# Fitting a minibinder to a thioredoxin family protein

The surface covered by this binder is a mostly helical patch on a thioredoxin family protein from Gammaproteobacteria. It mixes nonpolar methionine, alanine and leucine side chains with histidine, glutamine, glutamate and threonine. The binder is a helical minibinder of 66 residues.

Target sequence: MNQRLNFPARVGWTAPDFSLTGVDGNQWNLAASRGAMGLVVAFIANDCPYVKPIRGQLNAVANQLKAMGIGMIAINSNDPAISPDDSLPYMRALTREFNFAFPYLVDDKQIMAKAFGAETTPEFFGFNALMELQYRGRLGLKKDEPIEQSELMQAMHQIALTGQGPLEQIASVGCKIKGGNARRQVELDA

Starting binder sequence: QSLSESERGLLAFAALRLKHSTDPRGVRIRREMAEFLRTGDSKSGDAERYEKLRKAYIKYLEEQQQ

The predicted pose of the binder on its target:
Amino acid sequence: MNQRLNFPARVGWTAPDFSLTGVDGNQWNLAASRGAMGLVVAFIANDCPYVKPIRGQLNAVANQLKAMGIGMIAINSNDPAISPDDSLPYMRALTREFNFAFPYLVDDKQIMAKAFGAETTPEFFGFNALMELQYRGRLGLKKDEPIEQSELMQAMHQIALTGQGPLEQIASVGCKIKGGNARRQVELDA
Amino acid sequence: QSLSESERGLLAFAALRLKHSTDPRGVRIRREMAEFLRTGDSKSGDAERYEKLRKAYIKYLEEQQQ
Repeated sequence: MNQRLNFPARVGWTAPDFSLTGVDGNQWNLAASRGAMGLVVAFIANDCPYVKPIRGQLNAVANQLKAMGIGMIAINSNDPAISPDDSLPYMRALTREFNFAFPYLVDDKQIMAKAFGAETTPEFFGFNALMELQYRGRLGLKKDEPIEQSELMQAMHQIALTGQGPLEQIASVGCKIKGGNARRQVELDA
Repeated sequence: QSLSESERGLLAFAALRLKHSTDPRGVRIRREMAEFLRTGDSKSGDAERYEKLRKAYIKYLEEQQQ
């Protein structure tokens, strides 16, 4: 069943600050990640068949977002003890293979996934210039379509122009984020 | 004043979204965006013209969803 989710209760949520290590060895926080017009946070994973078909499109997405003043980061929240292909060496290898035009951050204890309520990969969170959540959904781009047809891109364009996302948003379908409650409780400590 | 790089990027992406429009309003808006971007070192009134064009585009998008 295709679930069209309305997220009015989540719209307007202010992005929490964070400090995560990227595969580039740098520390990334909200200020370093955002653009003047907004931010996209993508939860992805190396070991996800729903992410694999879109990996080749992410640079074009990131570059077009940057042209509109919108930052982009990706976060891998899988526990590498459960999913070894999501370990830092494999994240680095994937980043090098695709030459990712955006930071790819390690969240191996699911702190950010829990804070965002992210449950699946791929999943995209779009924030306006005030860092208020206005989009939660999928990339929404068919194979070989130009990126201006992407649901994410059209949403972020509207968000940058108006401050508000579309009323109707289609939930992402993907892999469950691996880790968390089955292994140990993670203390949410800033 | 001139447009910021982000504002130019927003108009450029709007023009991409209208690239294949056959609606006369969409064609006109795309043409106006392209002309405005081409003449982008224009000084006085650029902010006001950007706002008028941004509002026209948003209104066009809303009407397309009806």

Every structure and every effect on binding described here comes from computation, with no experimental measurement behind it.

In the starting model, the binder's first helix presents Leu10, Phe13, Leu16 and Arg17 to the target. Its third helix brings Arg54, Tyr57 and Ile58 against target Leu161. Each design is made from the best one so far, called the incumbent, and compared with it. All substitutions are in the binder.

## 1. Arg17Gln

Does Arg17Gln weaken the interaction between binder and target? No, the predicted interaction tightens, and this design becomes the incumbent.

Arg17 lies against target Gln154 and His157 and hydrogen-bonds to the histidine. The shorter, neutral glutamine only grazes target Glu148 and Gln154. Elsewhere, binder Gln1 gains a hydrogen bond to the backbone of target Lys66, and binder Ser6 and Leu10 settle against target Met37. The benefit may therefore come from a shift in how the helix sits.

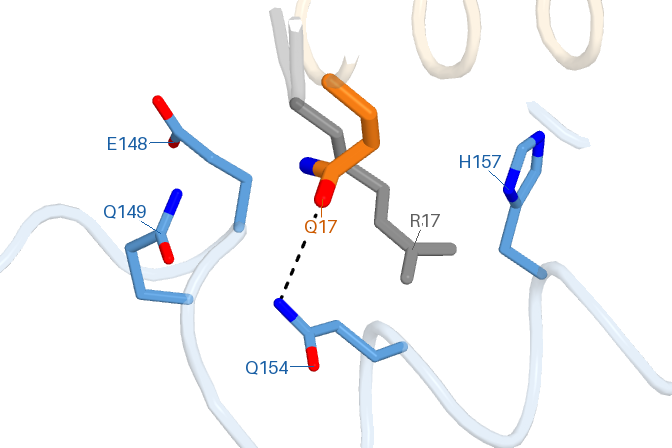
Arg17Gln, with the old side chain in gray, the new one in orange, and target Glu148, Gln149, Gln154 and His157 in blue. Dashes in these pictures mark polar contacts in a single prediction; the text follows the consensus of the predictions, so the two can differ.

## 2. Leu3Ala

Is binding impaired by Leu3Ala? No, predicted binding is preserved at about the same level, and the incumbent stays.

Leu3, early in the first helix, rests on target Met37, whereas alanine makes no lasting contact. Binder Leu10 also stops packing against target His157. Neither contact appears essential.

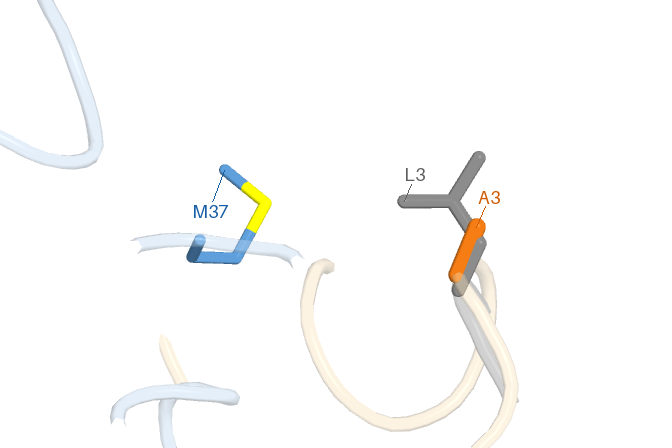
Leu3Ala beside target Met37.

## 3. Leu10Gln and Ile58Val

Does the design with Leu10Gln and Ile58Val bind less or more avidly than the incumbent? Far less avidly, by prediction, so both are dropped.

Leu10 nestles among target Met37, Met68, His157, Ala160 and Leu161. Glutamine keeps the backbone hydrogen bond to His157 but packs only against Met68 and Ala160. Val58 holds on to target Thr162 and loses Leu161. Binder Ser6 also parts from target Met37, and binder Phe13 from target Gln64. A polar amide probably suits this greasy patch poorly, though the shorter valine may share the blame.

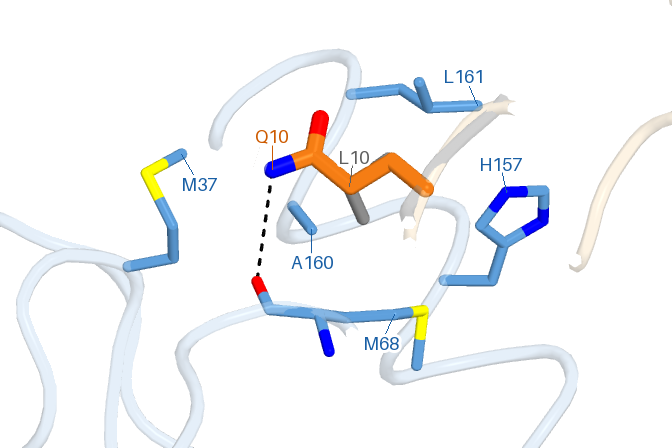
Leu10Gln among target Met37, Met68, His157, Ala160 and Leu161.

## 4. Gln1Lys and Tyr57Met

Would Gln1Lys and Tyr57Met be worth keeping together? No, predicted binding declines sharply.

In the incumbent, Gln1 hydrogen-bonds to the backbone of target Lys66 and Ala67, while Tyr57 leans on target His157 and Leu161. The new design cannot be placed reliably on the target, so its contacts are unknown. Losing the glutamine's amide, the aromatic ring or both could be responsible.

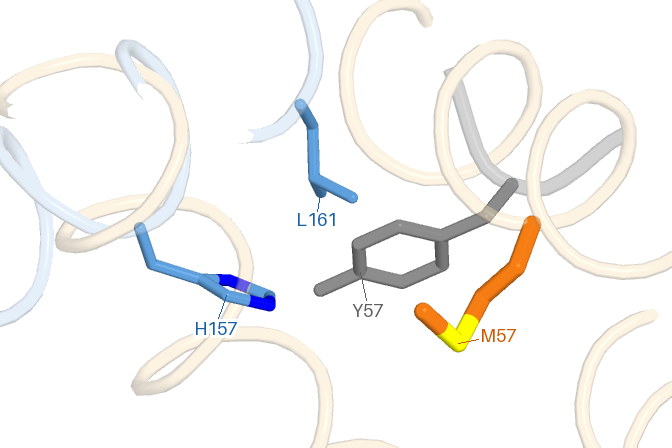
Tyr57Met, overlaid on the earlier design's pose, with target His157 and Leu161.

## 5. Leu16Ile

Is Leu16Ile predicted to improve on the incumbent? No, the two are roughly equal, and leucine stays.

Leu16 only brushes target Glu148, and isoleucine has no persistent contact. A glancing touch between a nonpolar side chain and a charged one probably offers little to lose.

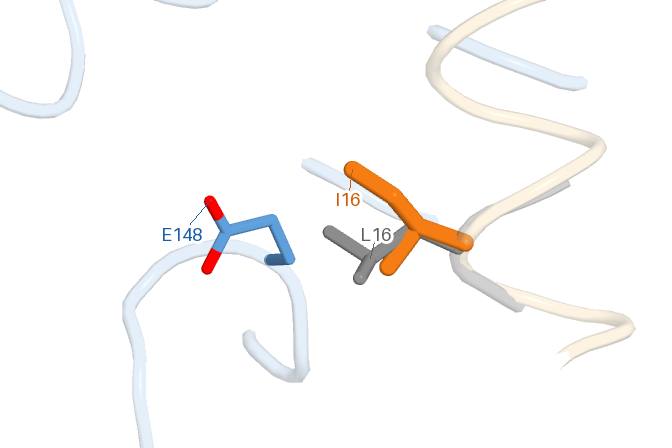
Leu16Ile near target Glu148.

## 6. Gln17Met

Does Gln17Met weaken the interaction? No, the modelled interaction is essentially unaffected, and glutamine is retained.

Methionine lies against target Glu148 and Gln154, which glutamine only skims. The closer contact brings no clear gain, perhaps because a nonpolar side chain is an indifferent partner for these polar residues.

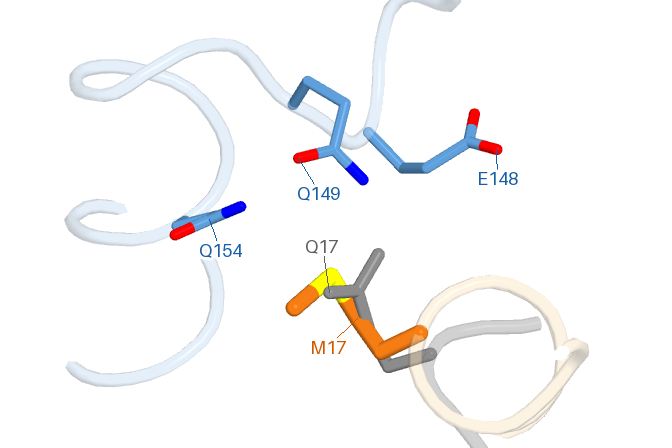
Gln17Met with target Glu148, Gln149 and Gln154.

## 7. Leu10Ile and Phe36Tyr

Is binding impaired by Leu10Ile with Phe36Tyr? Not at all; predicted binding is enhanced, and both pass into the new incumbent.

Isoleucine keeps leucine's contacts with target Met37, Met68, Ala160 and Leu161, along with the backbone hydrogen bond to His157. Packing against that histidine is lost, as is the packing of binder Ser6 against target Met37. Position 36, in the binder's second helix, makes no sustained target contact with either ring. The contacts do not explain the gain, and neither substitution can be credited alone.

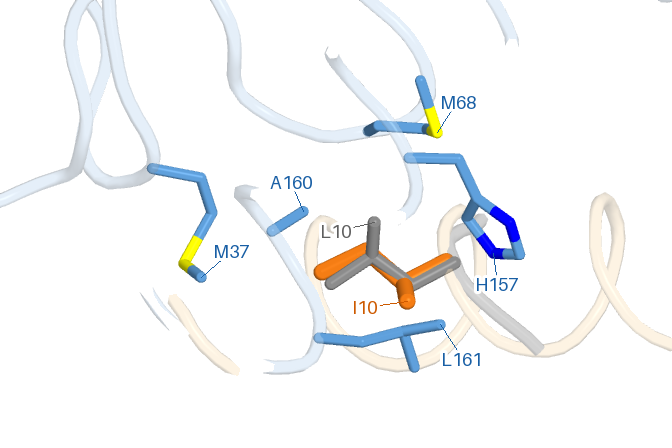
Leu10Ile among target Met37, Met68, His157, Ala160 and Leu161.

## 8. Phe13Ser

Does the Phe13Ser design bind less or more avidly than the incumbent? It is expected to bind much less avidly and is set aside.

Phe13 spans target Gln64, Met68, Glu148, Met153 and His157, linking stretches that lie far apart in sequence. With serine, no trustworthy arrangement of the complex emerges. A small hydroxyl side chain presumably cannot replace the ring's broad nonpolar surface.

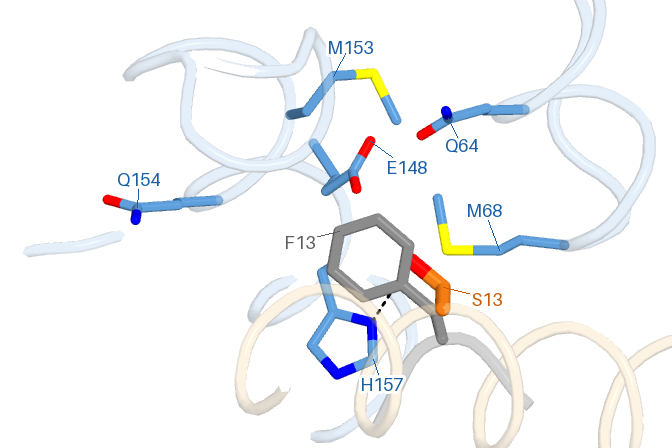
Phe13Ser with target Gln64, Met68, Glu148, Met153, Gln154 and His157.

## 9. Ile10Thr and Phe13Leu

If Ile10Thr and Phe13Leu were adopted, would they be worth keeping? No, computed binding falls steeply.

Ile10 and Phe13 both touch target Met68 and cover the nonpolar surface around it. Once they are replaced, the binder's placement is uncertain. Threonine is branched like isoleucine but smaller and polar, while leucine lacks phenylalanine's reach and flat face. Either could undermine the packing.

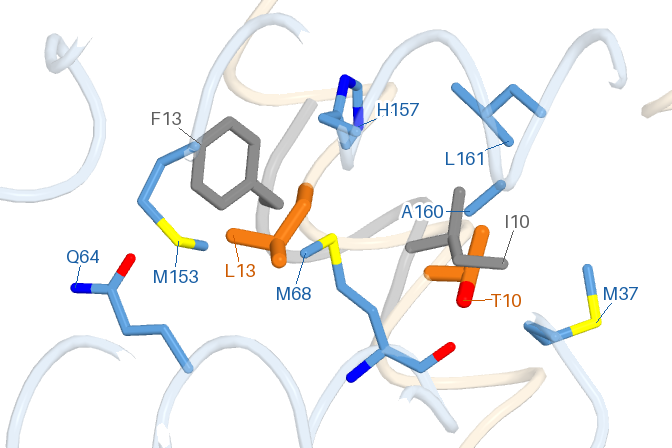
Ile10Thr and Phe13Leu with target Met37, Gln64, Met68, Met153, His157, Ala160 and Leu161.

## 10. Ser6Ala and Ala14Ser

Are Ser6Ala and Ala14Ser together predicted to be an improvement? No, they come out about level, and neither is carried forward.

Both sit in the first helix. At position 6, serine and alanine alike lightly touch target Met37, Ala67, Met68 and Gly69. Ser14 forms a hydrogen bond to target His157, which Ala14 only grazes. Such a bond may gain little because both partners must give up bonds to water.

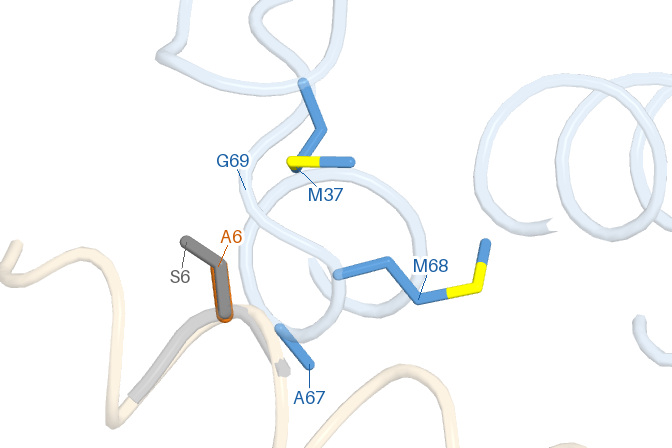
Ser6Ala near target Met37, Ala67, Met68 and Gly69.

## 11. Ala14Asn

Does Ala14Asn weaken the interaction? Yes, it greatly weakens the predicted interaction, so alanine stays.

Ala14 sits just within reach of target His157, and the asparagine design has no dependable bound model. Since serine is tolerated here in design 10, size seems a likelier problem than polarity.

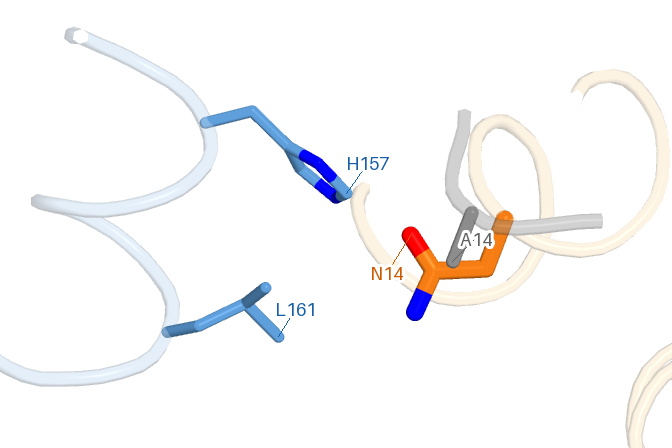
Ala14Asn, overlaid on the earlier design's pose, with target His157 and Leu161.

## 12. Tyr57Leu

Is binding impaired by Tyr57Leu? Yes, predicted binding is badly impaired, and tyrosine is kept.

Both side chains rest against target Leu161, and the visible loss lies elsewhere, between binder Phe13 and target Gln64. That hardly explains so large an effect. The ring may help hold the binder at a favorable angle, which would also fit the result with methionine in design 4.

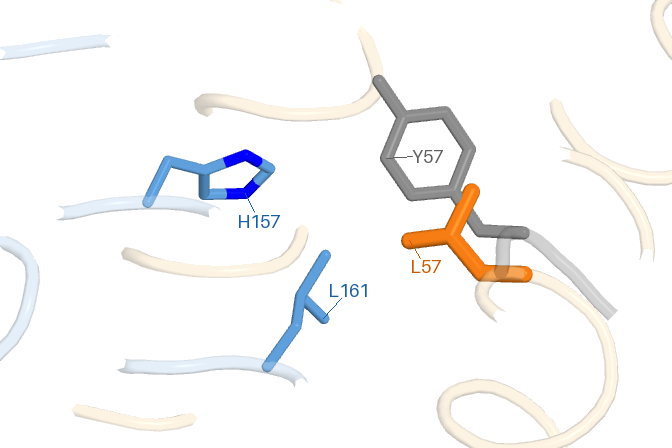
Tyr57Leu beside target His157 and Leu161.

## 13. Ile10Leu and Arg54Gln

Does the design with Ile10Leu and Arg54Gln bind less or more avidly? Far less avidly in the prediction, and the incumbent stands.

Ile10 covers the patch around target Met68 and Ala160. Arg54 lies along target Leu161 and hydrogen-bonds to its backbone. The new complex is too uncertain to show what replaces these contacts. Earlier incumbents accommodate Leu10, so suspicion falls on the shorter Gln54, although that substitution is not tested alone.

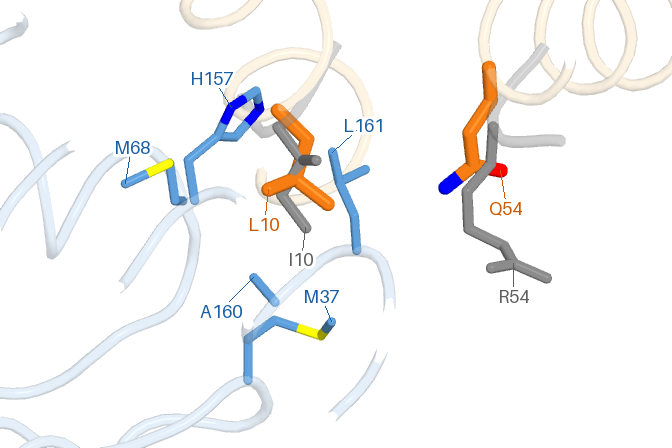
Ile10Leu and Arg54Gln with target Met37, Met68, His157, Ala160 and Leu161.

## 14. Leu3Thr and Ala14Tyr

Would Leu3Thr and Ala14Tyr be worth adopting? No, modelled binding declines severely.

In the incumbent, Leu3 just reaches target Met37 and Ala14 just reaches target His157. The new design finds no convincing position on the target. Position 3 tolerates alanine while position 14 fares poorly with asparagine, so crowding by tyrosine is the likelier, though unproven, cause.

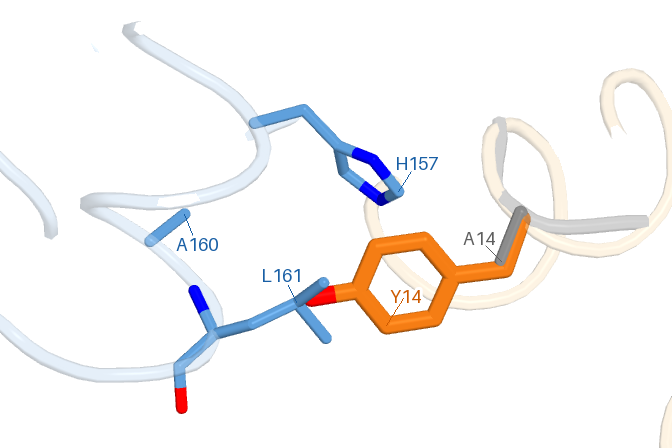
Ala14Tyr, overlaid on the earlier design's pose, with target His157, Ala160 and Leu161.

## 15. Tyr60Phe

Is Tyr60Phe predicted to improve on the incumbent? No, it is roughly equal, and tyrosine remains.

Neither ring at this third-helix position stays in contact with the target, which probably explains why removing the hydroxyl matters so little.

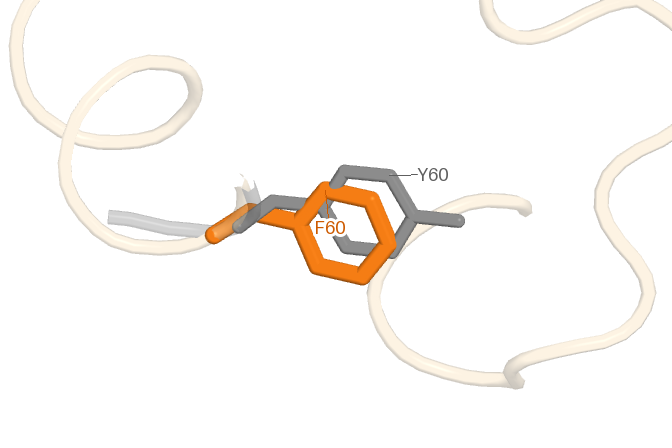
Tyr60Phe, with no target residue close enough to be drawn.

## What this target wants from a binder

Design 7 is the best overall. It carries Leu10Ile, Arg17Gln and Phe36Tyr, has a confidently modelled interface, and is predicted to bind better than the starting binder.

Final binder sequence: QSLSESERGILAFAALQLKHSTDPRGVRIRREMAEYLRTGDSKSGDAERYEKLRKAYIKYLEEQQQ

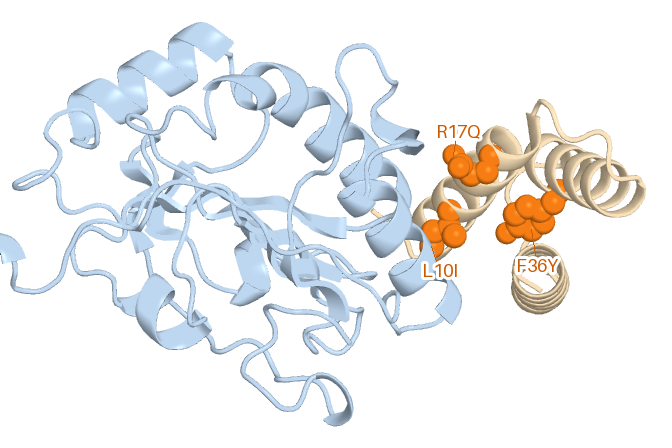
The final complex, with the target in pale blue, the binder in pale orange and the side chains that differ from the start as orange spheres.

The predictions favor a nonpolar center on the binder's first helix. Position 10 suits an aliphatic side chain against target Met37, Met68, Ala160 and Leu161, with isoleucine doing best in company with Tyr36. Position 13 favors phenylalanine, reaching from target Gln64 and Met68 to Met153 and His157. Beside it, position 14 appears to need something as small as alanine or serine.

On the third helix, the predictions favor keeping Arg54, Tyr57 and Ile58 around target Leu161, supplying a long hydrogen-bond donor, an aromatic ring and a branched nonpolar group. Of these, only Tyr57 is tested alone. At the edges, glutamine or methionine is preferred to arginine at position 17. In the final model Gln17 hydrogen-bonds to target Gln154, and binder Gln1 to the backbone of target Lys66 and Ala67. Binder positions 3, 6, 16 and 60 each tolerate a replacement without clear gain.

The changes to avoid, on these predictions, are smaller or polar side chains at positions 10 and 13, added bulk at 14, loss of the ring at 57 and, less certainly, shortening at 54 or 58.